Side chain edits in a minibinder against a copper-binding protein

The starting design was a 64-residue minibinder that rested its third and fourth helices against the target, a four-helix bundle copper-binding protein from Actinomycetota. All structures and outcomes described here are unverified computed predictions, not measurements.

Target sequence: MDDILSTHPDKGTFDLPELRAAIDAASRCASTCATCADACLHGEHVEHMVRCIDLDTQCAAICRTTAEILSRPGPNGDSWRAIVEACIAVCRECAAECQQHDHDHCQMCARDCTACADACQALLDAAD

Starting design: GSIMDLIEKYKGYLPEDKVRELRQAVNGLKEEKDILRAVLQVGKNNPEYSAVMIDIAIEFLEEN

The predicted pose of the binder on its target:
Amino acid sequence: MDDILSTHPDKGTFDLPELRAAIDAASRCASTCATCADACLHGEHVEHMVRCIDLDTQCAAICRTTAEILSRPGPNGDSWRAIVEACIAVCRECAAECQQHDHDHCQMCARDCTACADACQALLDAAD
Amino acid sequence: GSIMDLIEKYKGYLPEDKVRELRQAVNGLKEEKDILRAVLQVGKNNPEYSAVMIDIAIEFLEEN
Repeated sequence: MDDILSTHPDKGTFDLPELRAAIDAASRCASTCATCADACLHGEHVEHMVRCIDLDTQCAAICRTTAEILSRPGPNGDSWRAIVEACIAVCRECAAECQQHDHDHCQMCARDCTACADACQALLDAAD
Repeated sequence: GSIMDLIEKYKGYLPEDKVRELRQAVNGLKEEKDILRAVLQVGKNNPEYSAVMIDIAIEFLEEN
């Protein structure tokens, strides 16, 4: 097993497949949203993209935090669940905003945000 | 103008050198998109204040 998570002595309530998928999707989404915000800033019509930049920036921040927290899967209180739920909500809002813009970076960001929200939801469902 | 009034409104959330940087970045700009880009660029260059710069940009759009 090449996943460092498999060597962890106590992953609490988490199943490895769902945990790995959520960490990876959140890490990718954080990077994609940061790039999308930067692409929006340096594009021709920034005045149309301020809400997208705002949501991208929020989404990048929550996804980065979520990946970090989930990377430490040892026994937790209940707060991890609230953080993951917030990540899902922000990712879905960001995806909905980015889908409205006919730029490749927005469409790619919407896909990665949707994938992150889905992976995080699967993690929550598996932990029940 | 309107952007200078907004910067004054938000100056309590920024160090003096960042207020000066922001005023300098928008000085003389006339087009809405140029002003927005300048404000957001200051946020990119100063990540700890990016939320303040985004708030300024949103309020500027709402007023114009």

From binder helix 3, Lys33, Leu36, Arg37, Leu40 and Lys44 met the target between Asp38 and Val50, a stretch that includes a short loop. From binder helix 4, Ile54, Ile58 and Leu61 lay along the target helix bearing Val50, Asp54 and Thr57. Each round made one edit to the parent sequence, meaning the best design so far.

The first round tried K44H in helix 3, where the lysine formed a salt bridge with target Asp38, touched Leu41 and hydrogen-bonded to His42. The edit yielded a binder predicted to grip about as firmly as the parent sequence, and it was not kept. Histidine hydrogen-bonded to target Asp38 and still touched Leu41, while binder Lys33, Leu36 and Leu40 gained contacts, perhaps offsetting the lost salt bridge.

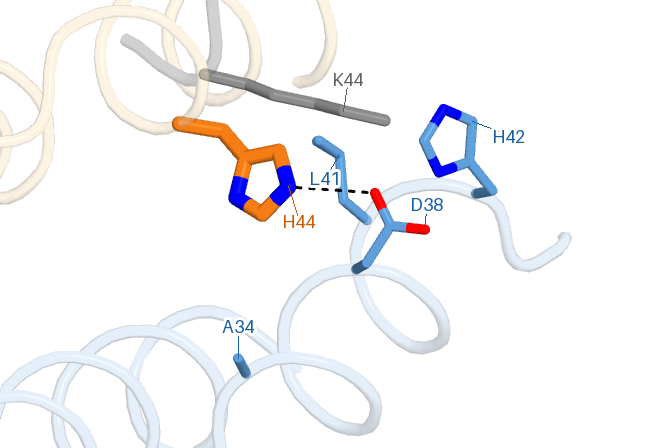
K44H near target Asp38, Leu41 and His42, with the old side chain gray, the new one orange and target residues blue. These views use one predicted model apiece and draw its polar contacts as dashes; a bond that most other predictions lack is treated as absent in the text.

Round two tried R37Y. This helix 3 arginine hydrogen-bonded to the backbone of target Leu41, Gly43 and Glu44, and leaned on Val46. The predicted effect was much weaker binding. The variant could not be placed reliably, plausibly because tyrosine's single hydroxyl cannot replace a guanidinium group that donates several hydrogen bonds at once.

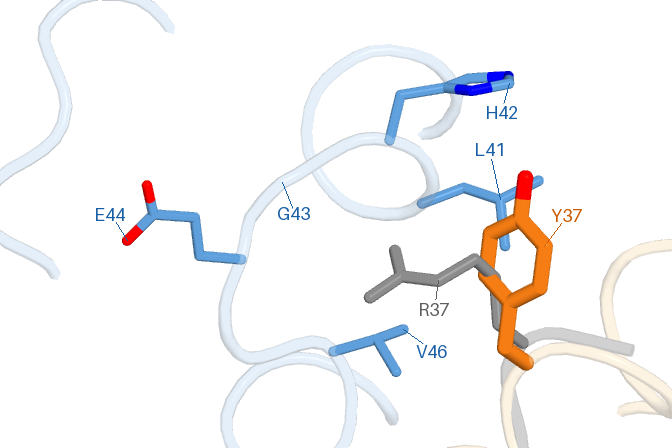
R37Y beside target Leu41, Gly43, Glu44 and Val46.

Round three concerned A57Y in helix 4, where alanine only grazed target Val50. Modelled binding worsened sharply. No dependable arrangement of the two proteins emerged, and a large ring may simply not fit where a methyl group had sat.

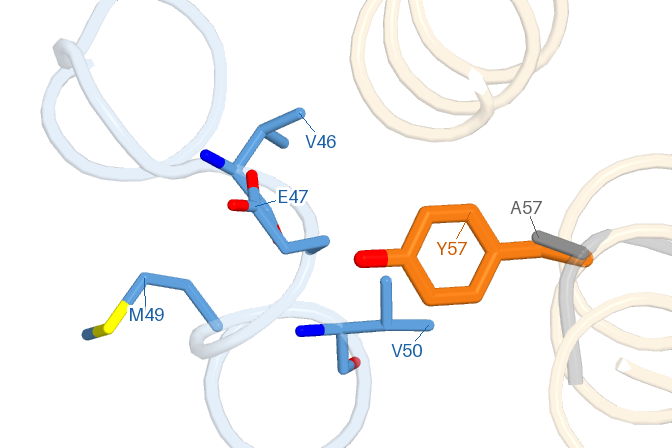
A57Y overlaid on the earlier pose, near target Val46, Glu47, Met49 and Val50.

In round four, R37E replaced the arginine that held the backbone around the target's loop. The variant was predicted to fall far short of the parent sequence, and its position was uncertain. Charged glutamate cannot donate hydrogen bonds to backbone carbonyls, and it may also have been repelled by target Glu44.

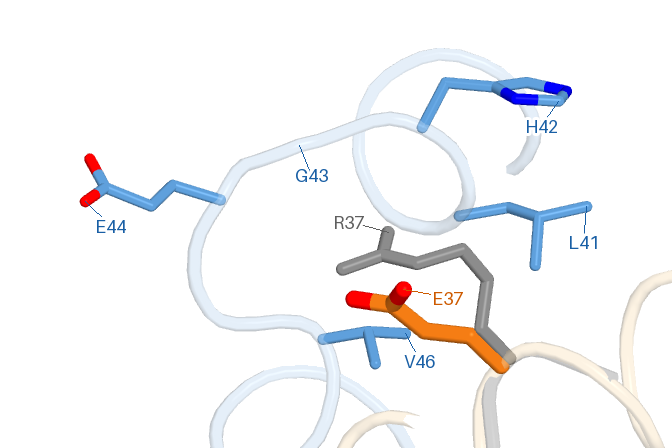
R37E overlaid on the earlier pose, near target Leu41, Gly43, Glu44 and Val46.

Round five tried L40Y in helix 3, where the leucine lay against target Leu41. With this edit introduced, binding was expected to weaken greatly. There was no trustworthy pose to inspect, but a rigid ring with a polar tip probably suited this hydrophobic contact poorly.

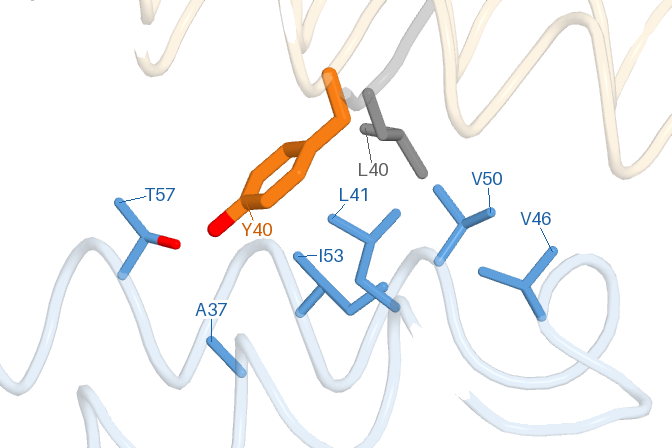
L40Y among target Leu41, Val46, Val50 and Ile53.

Round six made K33F in helix 3, replacing a lysine that rested on target Glu47. This yielded a binder predicted to grip far less firmly. Its contacts could not be established, though an oily ring would seem a poor neighbor for a carboxylate.

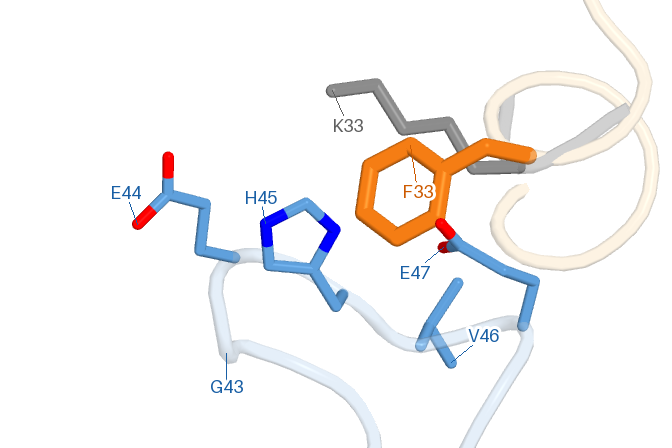
K33F overlaid on the earlier pose, near target Glu44, His45 and Glu47.

In round seven, K33Y replaced the same lysine beside target Glu47. The computed effect was much weaker binding, with no reliable placement. Adding a hydroxyl did not rescue the ring, which suggested that aromatic bulk was the difficulty.

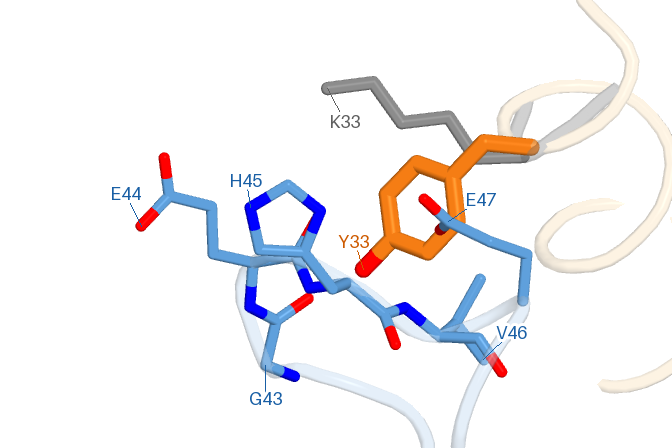
K33Y overlaid on the earlier pose, near target Glu44, His45 and Glu47.

Round eight concerned L40V, which shortened the side chain touching target Leu41. Predicted binding worsened greatly, and no convincing complex formed. Valine is still hydrophobic, but it may have fallen short of its partner, and its branching next to the backbone is less favorable in a helix.

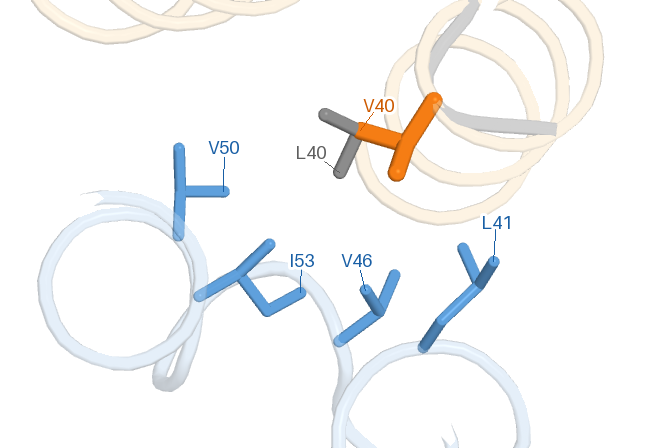
L40V overlaid on the earlier pose, near target Leu41, Val46, Val50 and Ile53.

Round nine tried L40W at that same contact with target Leu41. In the predictions it underperformed the parent sequence by a wide margin, leaving its placement in doubt. With one smaller and two larger replacements faring poorly, the site appeared to select for leucine's size and shape.

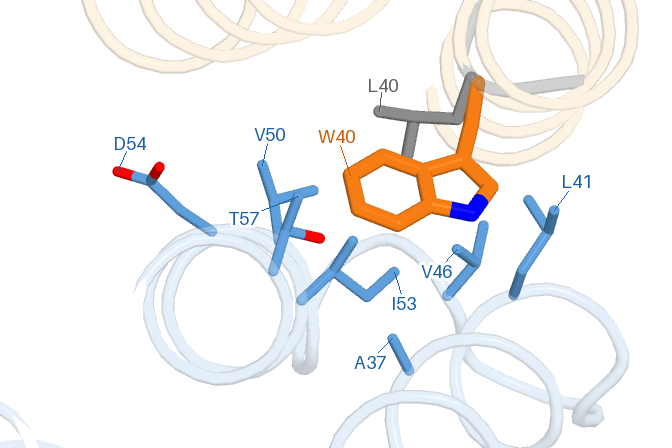
L40W among target Leu41, Val50, Ile53 and Thr57.

In round ten, K33D reversed the charge of the residue lying against target Glu47. With this edit in place, binding was expected to stay about the same, so the starting design remained the parent sequence. Aspartate sat close to the like-charged glutamate at little apparent cost. The trouble with the aromatic replacements was therefore probably the rings themselves rather than the loss of positive charge.

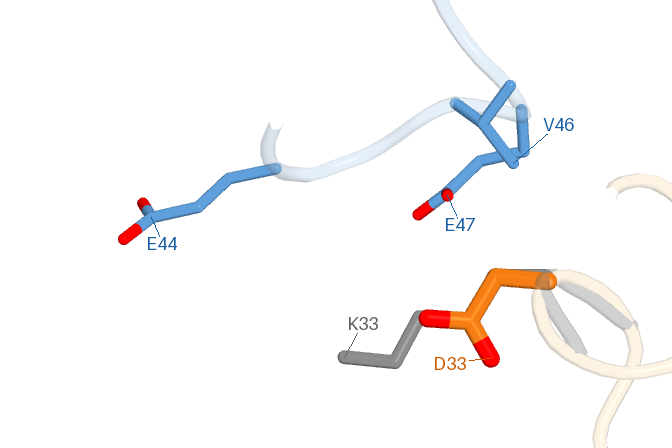
K33D beside target Glu44, Val46 and Glu47.

Round eleven tried Q41M in helix 3, where glutamine just brushed target Leu41 and His42. The edit yielded a binder predicted to grip more firmly, and it became the parent sequence. Methionine settled against both target residues. It is similar to glutamine in length but nonpolar, so it likely made a better partner for the leucine and the histidine ring.

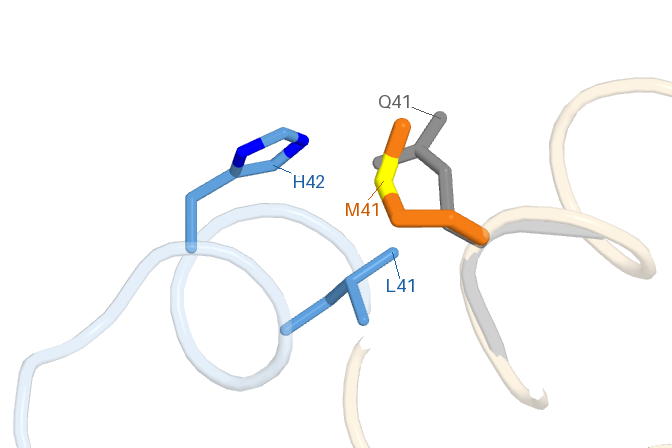
Q41M beside target Leu41 and His42.

Round twelve made M4I in helix 1, where methionine had no lasting contact with the target. Predicted binding became neither stronger nor weaker, and the edit was left out. Isoleucine also stayed away from the interface, presumably the reason it mattered so little.

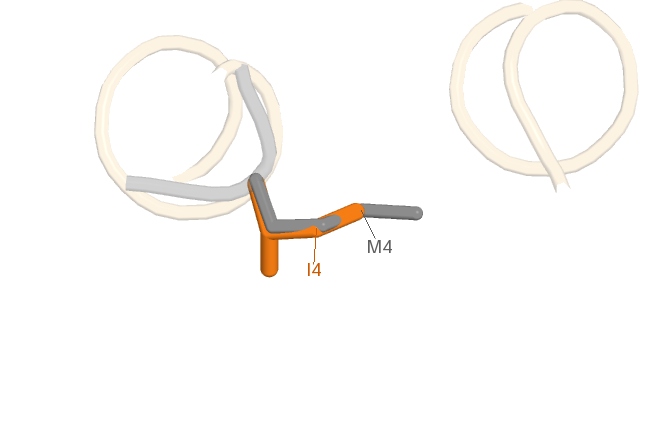
M4I, with no target residue close enough to be drawn.

Round thirteen concerned A51F in helix 4, at an alanine that did not consistently reach the target. Modelled binding improved, and the edit was carried forward alongside Q41M. The new ring lay against target Thr57 and Gln58, probably burying surface that alanine had left open. Even polar residues like these offer methyl and methylene groups for a ring to cover.

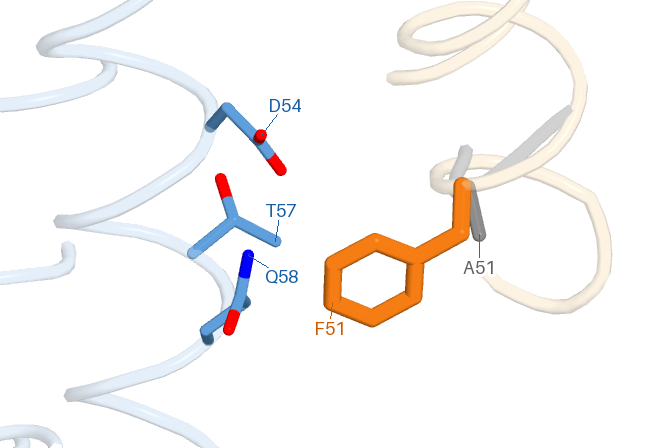
A51F near target Asp54, Thr57 and Gln58.

In round fourteen, F51T replaced that ring on target Thr57 and Gln58. The variant was predicted to underperform the parent sequence, so binder Phe51 stayed. Threonine, like alanine, made no persistent contact, supporting the idea that this position needed reach.

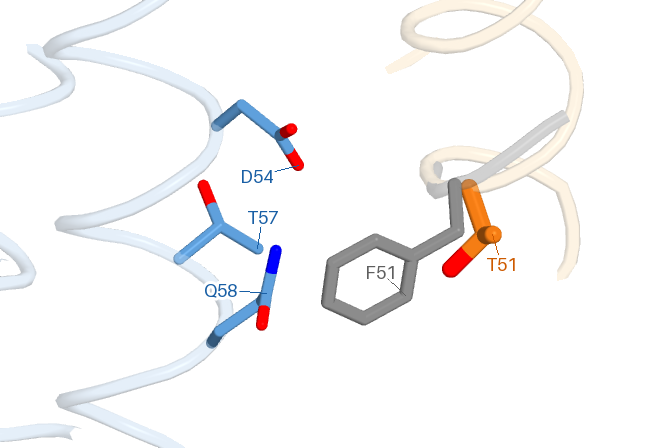
F51T near target Asp54, Thr57 and Gln58.

Round fifteen tried I58K in helix 4, where isoleucine pressed against target Asp54. With lysine introduced, binding was expected to improve, and the edit joined the parent sequence. Lysine kept the contact and added a salt bridge to the aspartate. The gain likely came from giving a charged partner to a carboxylate that had faced a hydrocarbon side chain.

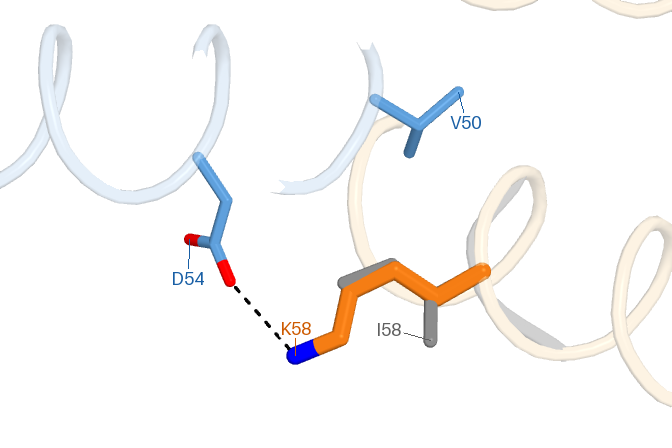
I58K near target Val50 and Asp54.

Round sixteen made I54T in helix 4, where the isoleucine touched target Asp54 and Thr57. This yielded a binder predicted to grip far less firmly, and it was set aside. Threonine still touched target Asp54 and even hydrogen-bonded to it, but lost contact with Thr57. The new bond apparently could not repay the loss of nonpolar packing.

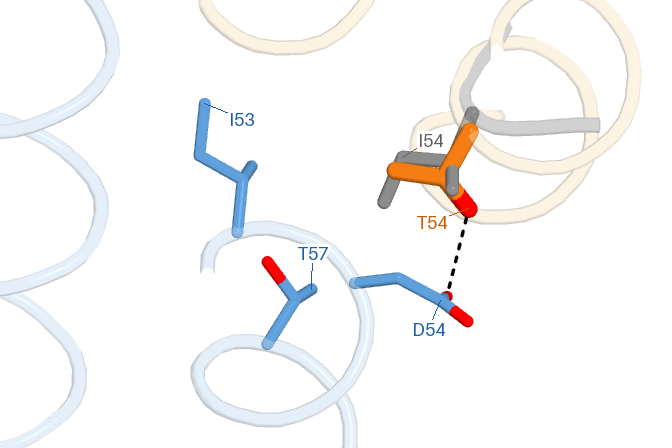
I54T near target Ile53, Asp54 and Thr57.

The best design overall carried Q41M, A51F and I58K. It was predicted to bind far better than the starting design, and its interface was modelled with confidence.

Final design: GSIMDLIEKYKGYLPEDKVRELRQAVNGLKEEKDILRAVLMVGKNNPEYSFVMIDIAKEFLEEN

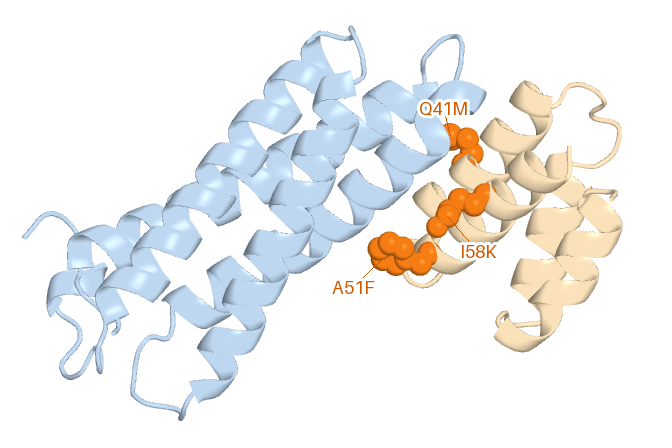
The final complex, with the target pale blue, the binder pale orange and the side chains that differ from the start as orange spheres.

Against this target, the predictions favored a binder whose helix 3 supplied Arg37 to donate hydrogen bonds to the backbone at the target's loop, with Leu40 and Met41 as nonpolar cover for target Leu41. Binder position 44 suited a polar partner for target Asp38, either lysine or histidine. On helix 4, they favored a large ring at position 51 over target Thr57 and Gln58, a hydrophobic isoleucine at 54, and a positive charge at 58 facing target Asp54. Binder Leu36 and Leu61 also touched the target, at Glu47 and Val50 respectively, but were never varied.

The predictions argued against aromatic rings at binder positions 33, 37, 40 and 57, a negative charge at 37, and shorter side chains at 40, 51 and 54. In general, they favored keeping the existing fit of binder Arg37, Leu40 and Ile54 while adding packing or a complementary charge nearby.